Designing a nanobody against a DUF3037 domain-containing protein from Bacteroidota

Target sequence: MQQNKLYEYAVIRIVPRVEREEFINAGIIVFCKKEKYLSCKYELNEEKLLCLYADADIEFIRKNLEAFANIALGKKSDSEIASLDTPERFRWLTATRSTVIQASKVHPGLCFNEEETVEKLFQQYVK

Starting nanobody: QVQLVESGGGLVQAGGSLRLSCAASGRSLSDYDNAWFRQAPGKEREFVAAVMRGGGTMYADSVKGRFTISRDNAKNTVFLQMNSLKPEDTAVYYCAALPPLPGSSSPPDTDYWGQGTQVTVSS

The site spans helical target residues, including F60, N64, I71, E80 and W92, and a loop from A95 to V100 leading into strand residue I101. The nanobody meets it with its framework and its three binding loops, CDR1 to CDR3. Numbering is sequential along each chain, and contact partners are marked as the target's.

All structures and binding outcomes here are computed, not measured. Each round makes substitutions in the parent sequence, the best nanobody so far, which is kept unless a replacement is stated.

1. Problem: In CDR2, R53 makes a backbone hydrogen bond with target S98; in CDR3, P102 rests against target I101. Say we substitute R to G at position 53 and P to V at position 102. Gain, loss, or no real change in binding? Solution: A large predicted loss. No reliable pose emerges. Both substitutions may loosen their loops, but their effects cannot be separated.

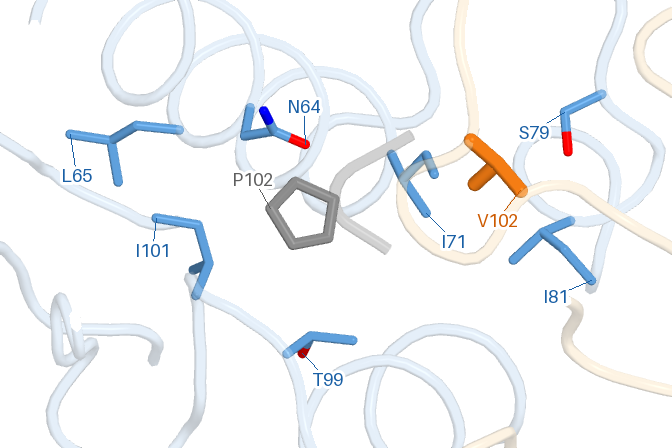
P to V at position 102, overlaid on the parent's pose, with the old side chain gray, the new orange, and target residues including I71 and I101 blue. Each close-up shows one of several predicted models, with close polar atoms joined by dashes; some don't hold up in repeat predictions, and the text doesn't count them.

2. Problem: D33 in CDR1 touches target W92 and forms a salt bridge with target R97, while G56 in CDR2 pairs backbones with target T96. With D to K at position 33 and G to A at position 56, does the variant bind less well? Solution: Yes, far less well in the prediction. Its placement is uncertain; lysine plausibly repels the arginine that aspartate attracts.

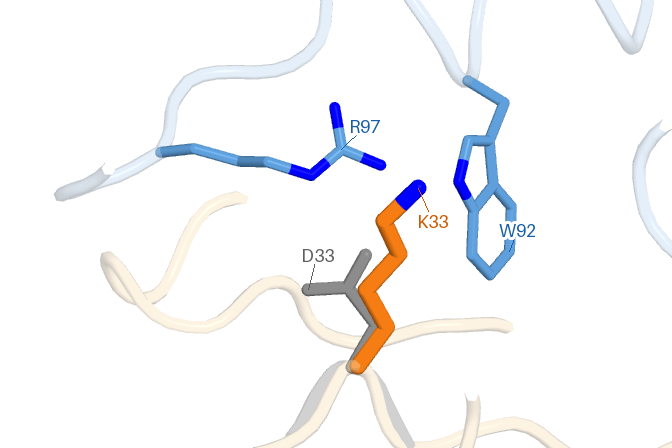
D to K at position 33, overlaid on the parent's pose beside target W92 and R97.

3. Problem: L101 in CDR3 lies against target I71. What would you expect L to V at position 101 to do to binding? Solution: Probably weaken it. Valine meets target N64 instead, and binder R53 picks up target T99. The shorter side chain may reach the hydrophobic surface less well.

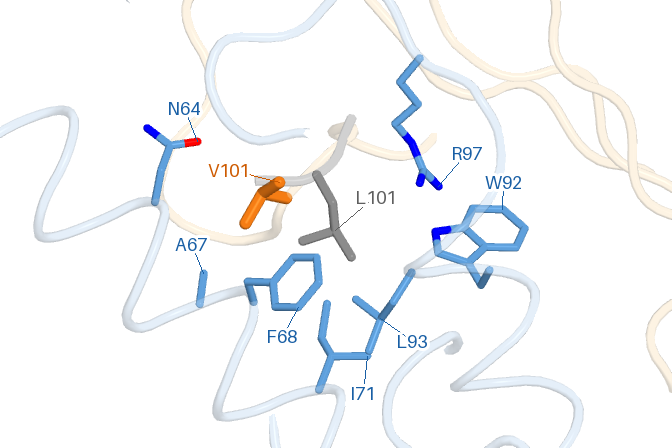
L to V at position 101, near target N64 and I71.

4. Problem: In CDR2, A50 touches target W92, and M52 covers target W92, A95 and R97. Is A to F at position 50 with M to Q at position 52 worth pursuing? Solution: No, predicted binding is far worse. The nanobody docks differently, with F50 against target L6, G109 and L110, and Q52 hydrogen-bonding to target N4. The original site may not accommodate the added bulk or polarity.

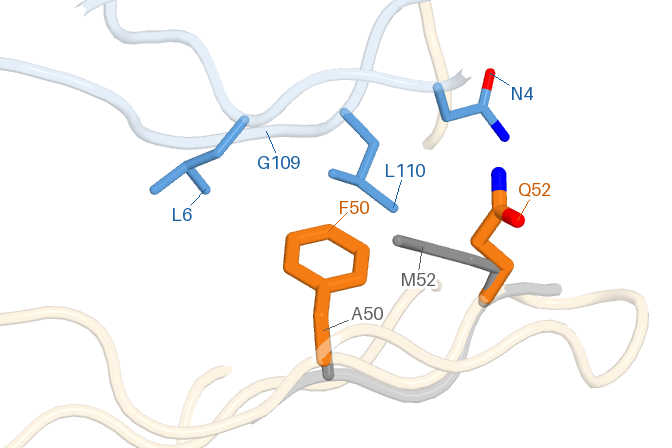
A to F at position 50 and M to Q at position 52, with the parent overlaid on the variant's pose near target N4, L6 and L110.

5. Problem: G56 bonds to the backbone of target T96, and L101 contacts target I71. How do G to D at position 56 and L to V at position 101 affect the bound state? Solution: It is predicted to be greatly destabilised. No convincing pose remains. Valine alone costs less, suggesting that aspartate adds harm, perhaps by straining the backbone pairing.

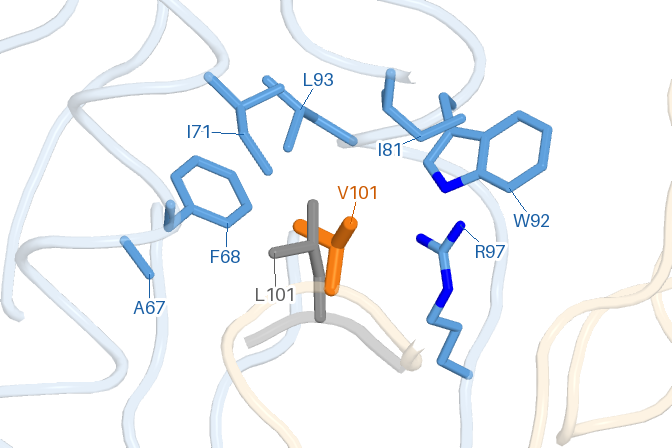
L to V at position 101, near target F68, I71 and W92.

6. Problem: A35 in CDR1 contacts target W92, and G103 in CDR3 grazes target N64. What is the effect of A to V at position 35 with G to L at position 103? Solution: Negative, and strongly so, by prediction. L103 gains a backbone hydrogen bond to target N64, but V35 and framework F47 both lose target W92. Disturbed packing around that tryptophan may be responsible.

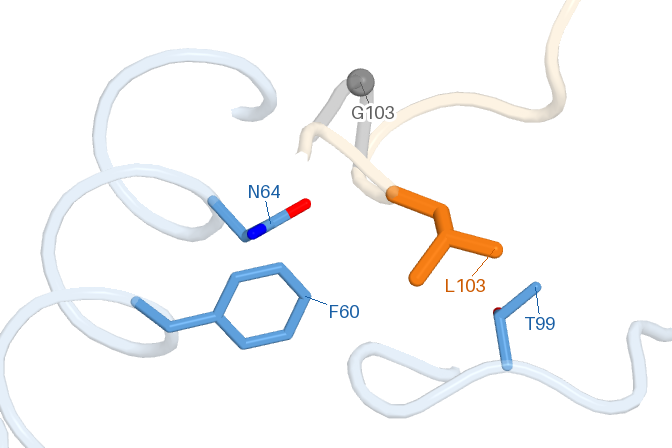
G to L at position 103, near target F60, N64 and T99.

7. Problem: L101 contacts target I71, while S104 in CDR3 brushes target F60 and N64. Say we substitute L to I at position 101 and S to Q at position 104. Gain, loss, or no change? Solution: A predicted loss. I101 shifts to target N64, which Q104 only skims. The resemblance to valine suggests that branching near the backbone suits position 101 poorly.

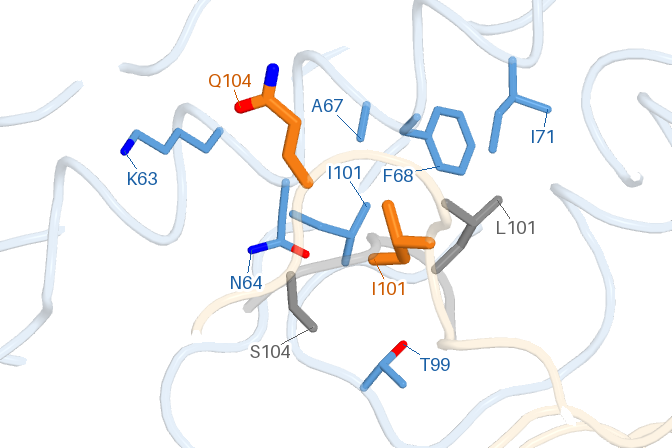
L to I at position 101 and S to Q at position 104, near target N64 and I71.

8. Problem: M52 covers target W92, A95 and R97. With M to F at position 52, does the variant bind less well than the parent sequence? Solution: No, about as well in the prediction. Phenylalanine keeps all these partners, so its flat ring seems an adequate replacement. The parent sequence retains methionine.

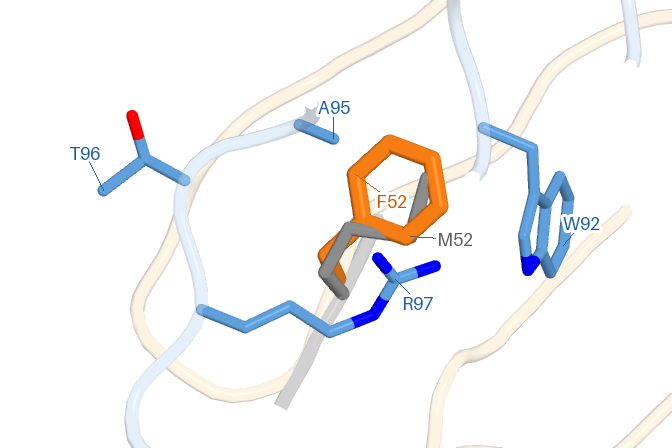
M to F at position 52, beside target W92, A95 and R97.

9. Problem: D111 in CDR3 lightly touches target D78, S79 and E80. What would you expect D to Y at position 111 to do to binding? Solution: Probably weaken it. Tyrosine leans on target E80, while binder L98 loses target I81. The ring may be too bulky here.

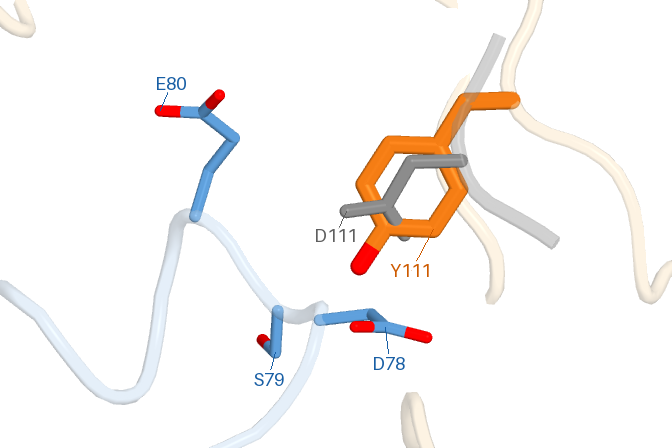
D to Y at position 111, beside target D78, S79 and E80.

10. Problem: T110 in CDR3 has no lasting target contact, and D111 skims target D78, S79 and E80. Is T to V at position 110 with D to S at position 111 worth pursuing? Solution: Yes, predicted binding improves, and this becomes the parent sequence. S111 and framework W113 hydrogen-bond to target E80, and L101 gains target T99, although L98 loses target I81. A small, neutral hydrogen-bond donor probably suits this acidic patch. V110 still lacks a steady partner but could contribute indirectly.

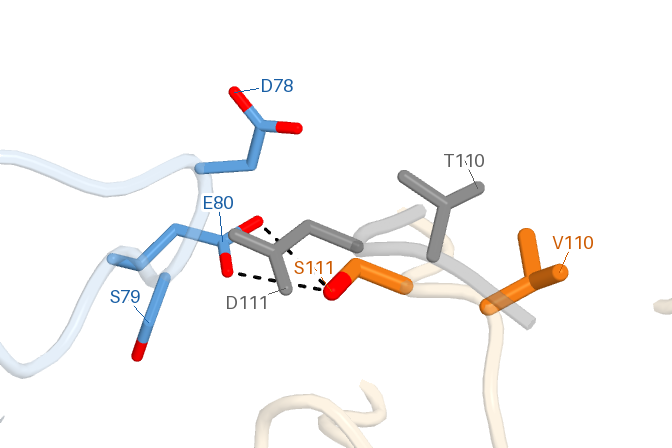
T to V at position 110 and D to S at position 111, with target D78, S79 and E80.

11. Problem: R53 hydrogen-bonds to target S98, and M58 in CDR2 spans target E88, R91 and W92. How do R to Y at position 53 and M to V at position 58 affect the bound state? Solution: The modelled complex is greatly destabilised. Y53 keeps the backbone pairing, but V58 loses target E88, and CDR3 loses contacts with target T99 and I71. Binder K64 also approaches the like-charged target R91. These costs apparently outweigh gains such as a salt bridge from binder D61 to target K33.

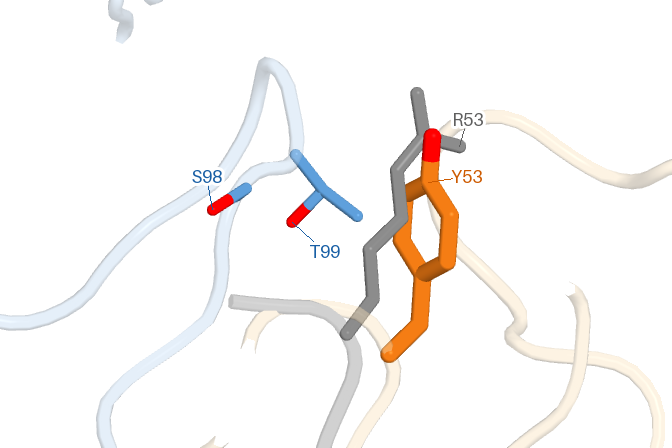
R to Y at position 53, beside target S98 and T99.

12. Problem: G56 pairs with target T96, and S111 hydrogen-bonds to target E80. What is the effect of G to D at position 56 with S to E at position 111? Solution: Negative, by a large predicted margin. The nanobody finds no dependable placement. Aspartate may disrupt the backbone pairing, while glutamate may repel the acidic patch.

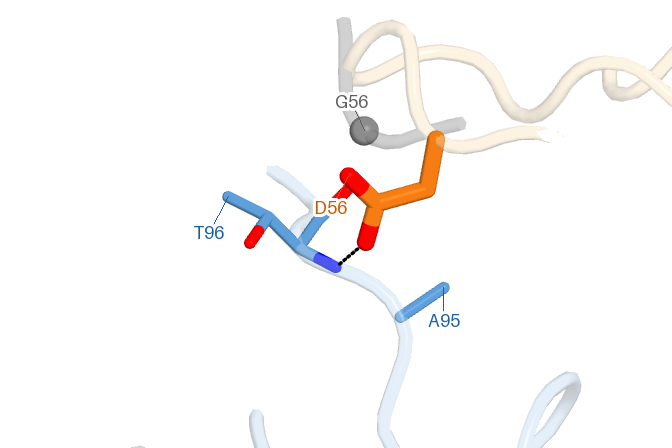
G to D at position 56, beside target A95 and T96.

13. Problem: S104 brushes target F60 and N64. Say we substitute S to L at position 104. Gain, loss, or no change? Solution: A predicted loss. Leucine settles against target F60, but binder L101 loses target T99. The new contact may pull CDR3 out of a better arrangement.

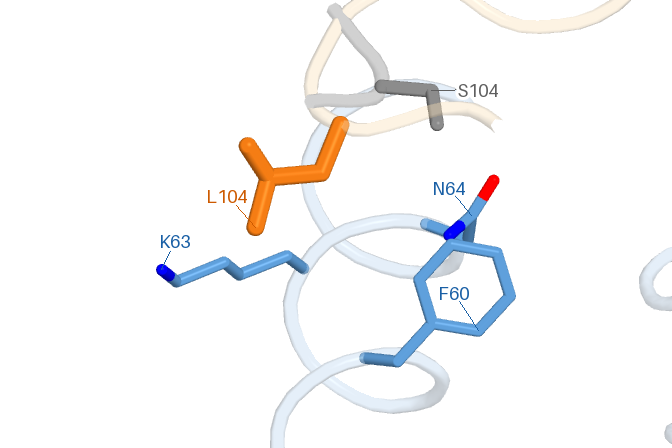
S to L at position 104, near target F60, K63 and N64.

14. Problem: M52 lies across target W92, A95 and R97. With M to L at position 52, does the variant bind less well? Solution: Yes, predicted binding is much weaker. Leucine keeps those partners and binder D61 gains a salt bridge to target K33, but L101 loses target I101 and W113 loses target E80. Leucine's forked tip may tilt the nanobody where flexible methionine or flat phenylalanine does not.

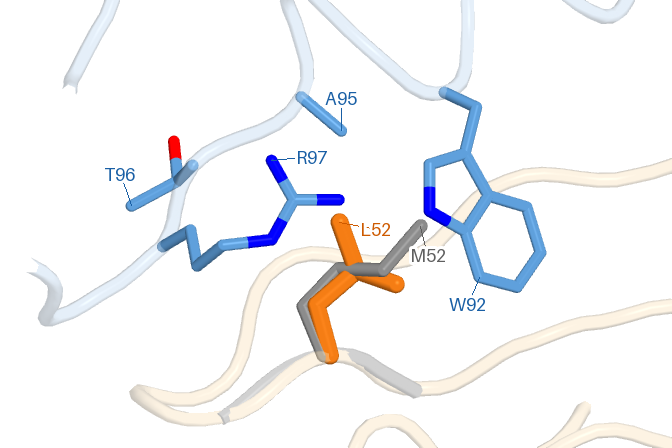
M to L at position 52, beside target W92, A95 and R97.

15. Problem: S106 in CDR3 just reaches target F60. What would you expect S to R at position 106 to do to binding? Solution: Probably strengthen it, and the variant becomes the parent sequence. Arginine forms a salt bridge with target D57 and lies against target F60. Its length likely lets it cover the ring while delivering a positive charge to the acid.

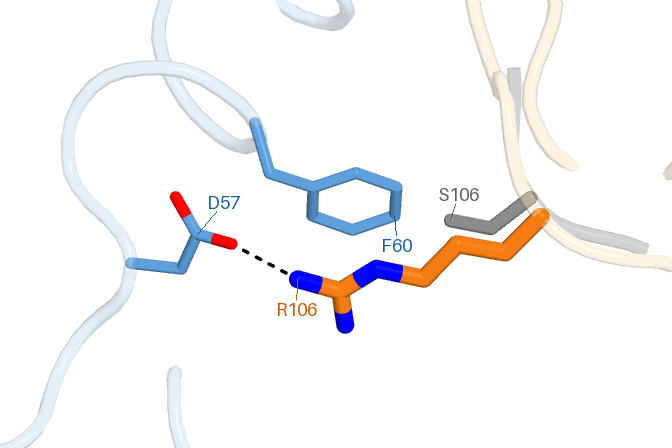
S to R at position 106, beside target D57 and F60.

16. Problem: R53 pairs backbones with target S98, and L101 now contacts target F60, N64, T99, V100 and I101. Is R to D at position 53 with L to S at position 101 worth pursuing? Solution: No, predicted binding is far worse. D53 still bonds to target S98, but S101 merely grazes target W92 and R97. CDR3 finds other contacts, while G56 loses target T96 and R106 loses target D57. Removing a hydrophobic anchor may let the loops slip.

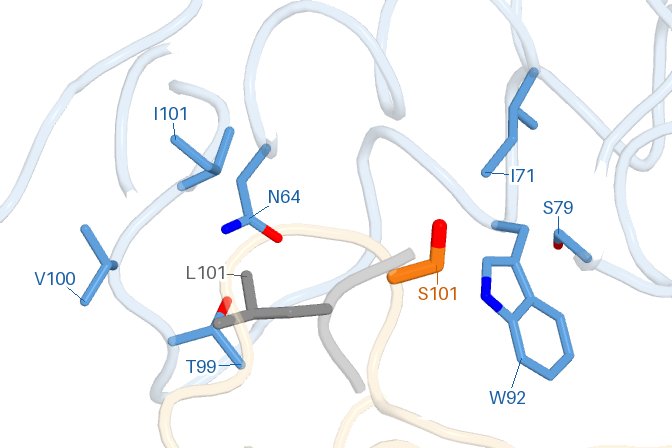
L to S at position 101, near target W92, T99 and I101.

17. Problem: M52 covers target W92, A95 and R97, and G103 makes a backbone hydrogen bond to target N64. How do M to Y at position 52 and G to Y at position 103 affect the bound state? Solution: It is predicted to be severely destabilised. No trustworthy pose is available to explain why. Since position 52 tolerates phenylalanine, the added hydroxyl or crowding at position 103 may be responsible.

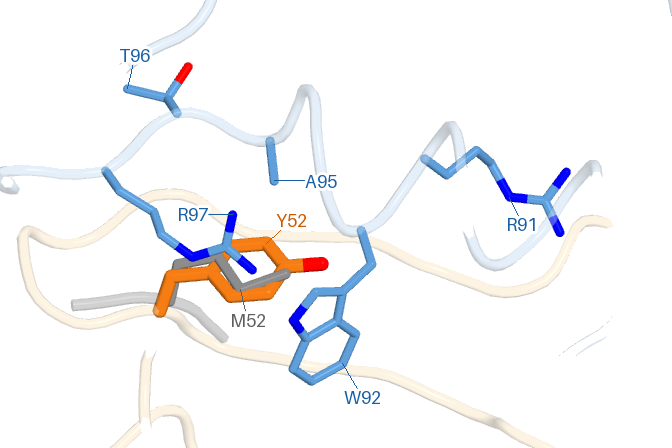
M to Y at position 52, near target W92, A95 and R97.

The best design comes from round 15 and is predicted to bind far better than the start. It carries S to R at position 106, T to V at position 110 and D to S at position 111.

Final nanobody: QVQLVESGGGLVQAGGSLRLSCAASGRSLSDYDNAWFRQAPGKEREFVAAVMRGGGTMYADSVKGRFTISRDNAKNTVFLQMNSLKPEDTAVYYCAALPPLPGSSRPPDVSYWGQGTQVTVSS

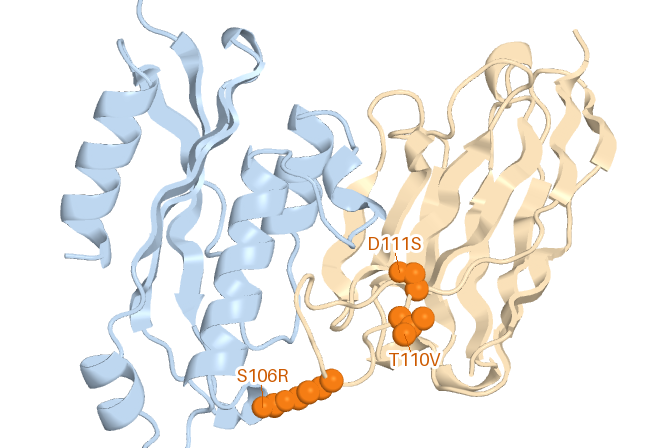
The final complex, with the target pale blue, the nanobody pale orange and the substituted side chains as orange spheres.

The predictions favor a binder that surrounds target W92 with D33, M52 and M58, with the acid at position 33 also pairing with target R97. Position 52 accepts methionine or phenylalanine. Binder R53 and G56 hold the target loop through backbone hydrogen bonds, and framework W113 rests against target E80. In CDR3, the favored choices are leucine at 101, a long positive side chain at 106 and, alongside V110, a small neutral one at 111.

The predictions disfavor leucine at 52 or 104, valine at 101 and tyrosine at 111. Replacing G56 or G103, enlarging A35 or A50, and reversing the charge at 33 also look risky, though these are tested only in pairs. A new local contact often comes with losses elsewhere, so judge each substitution across the whole interface.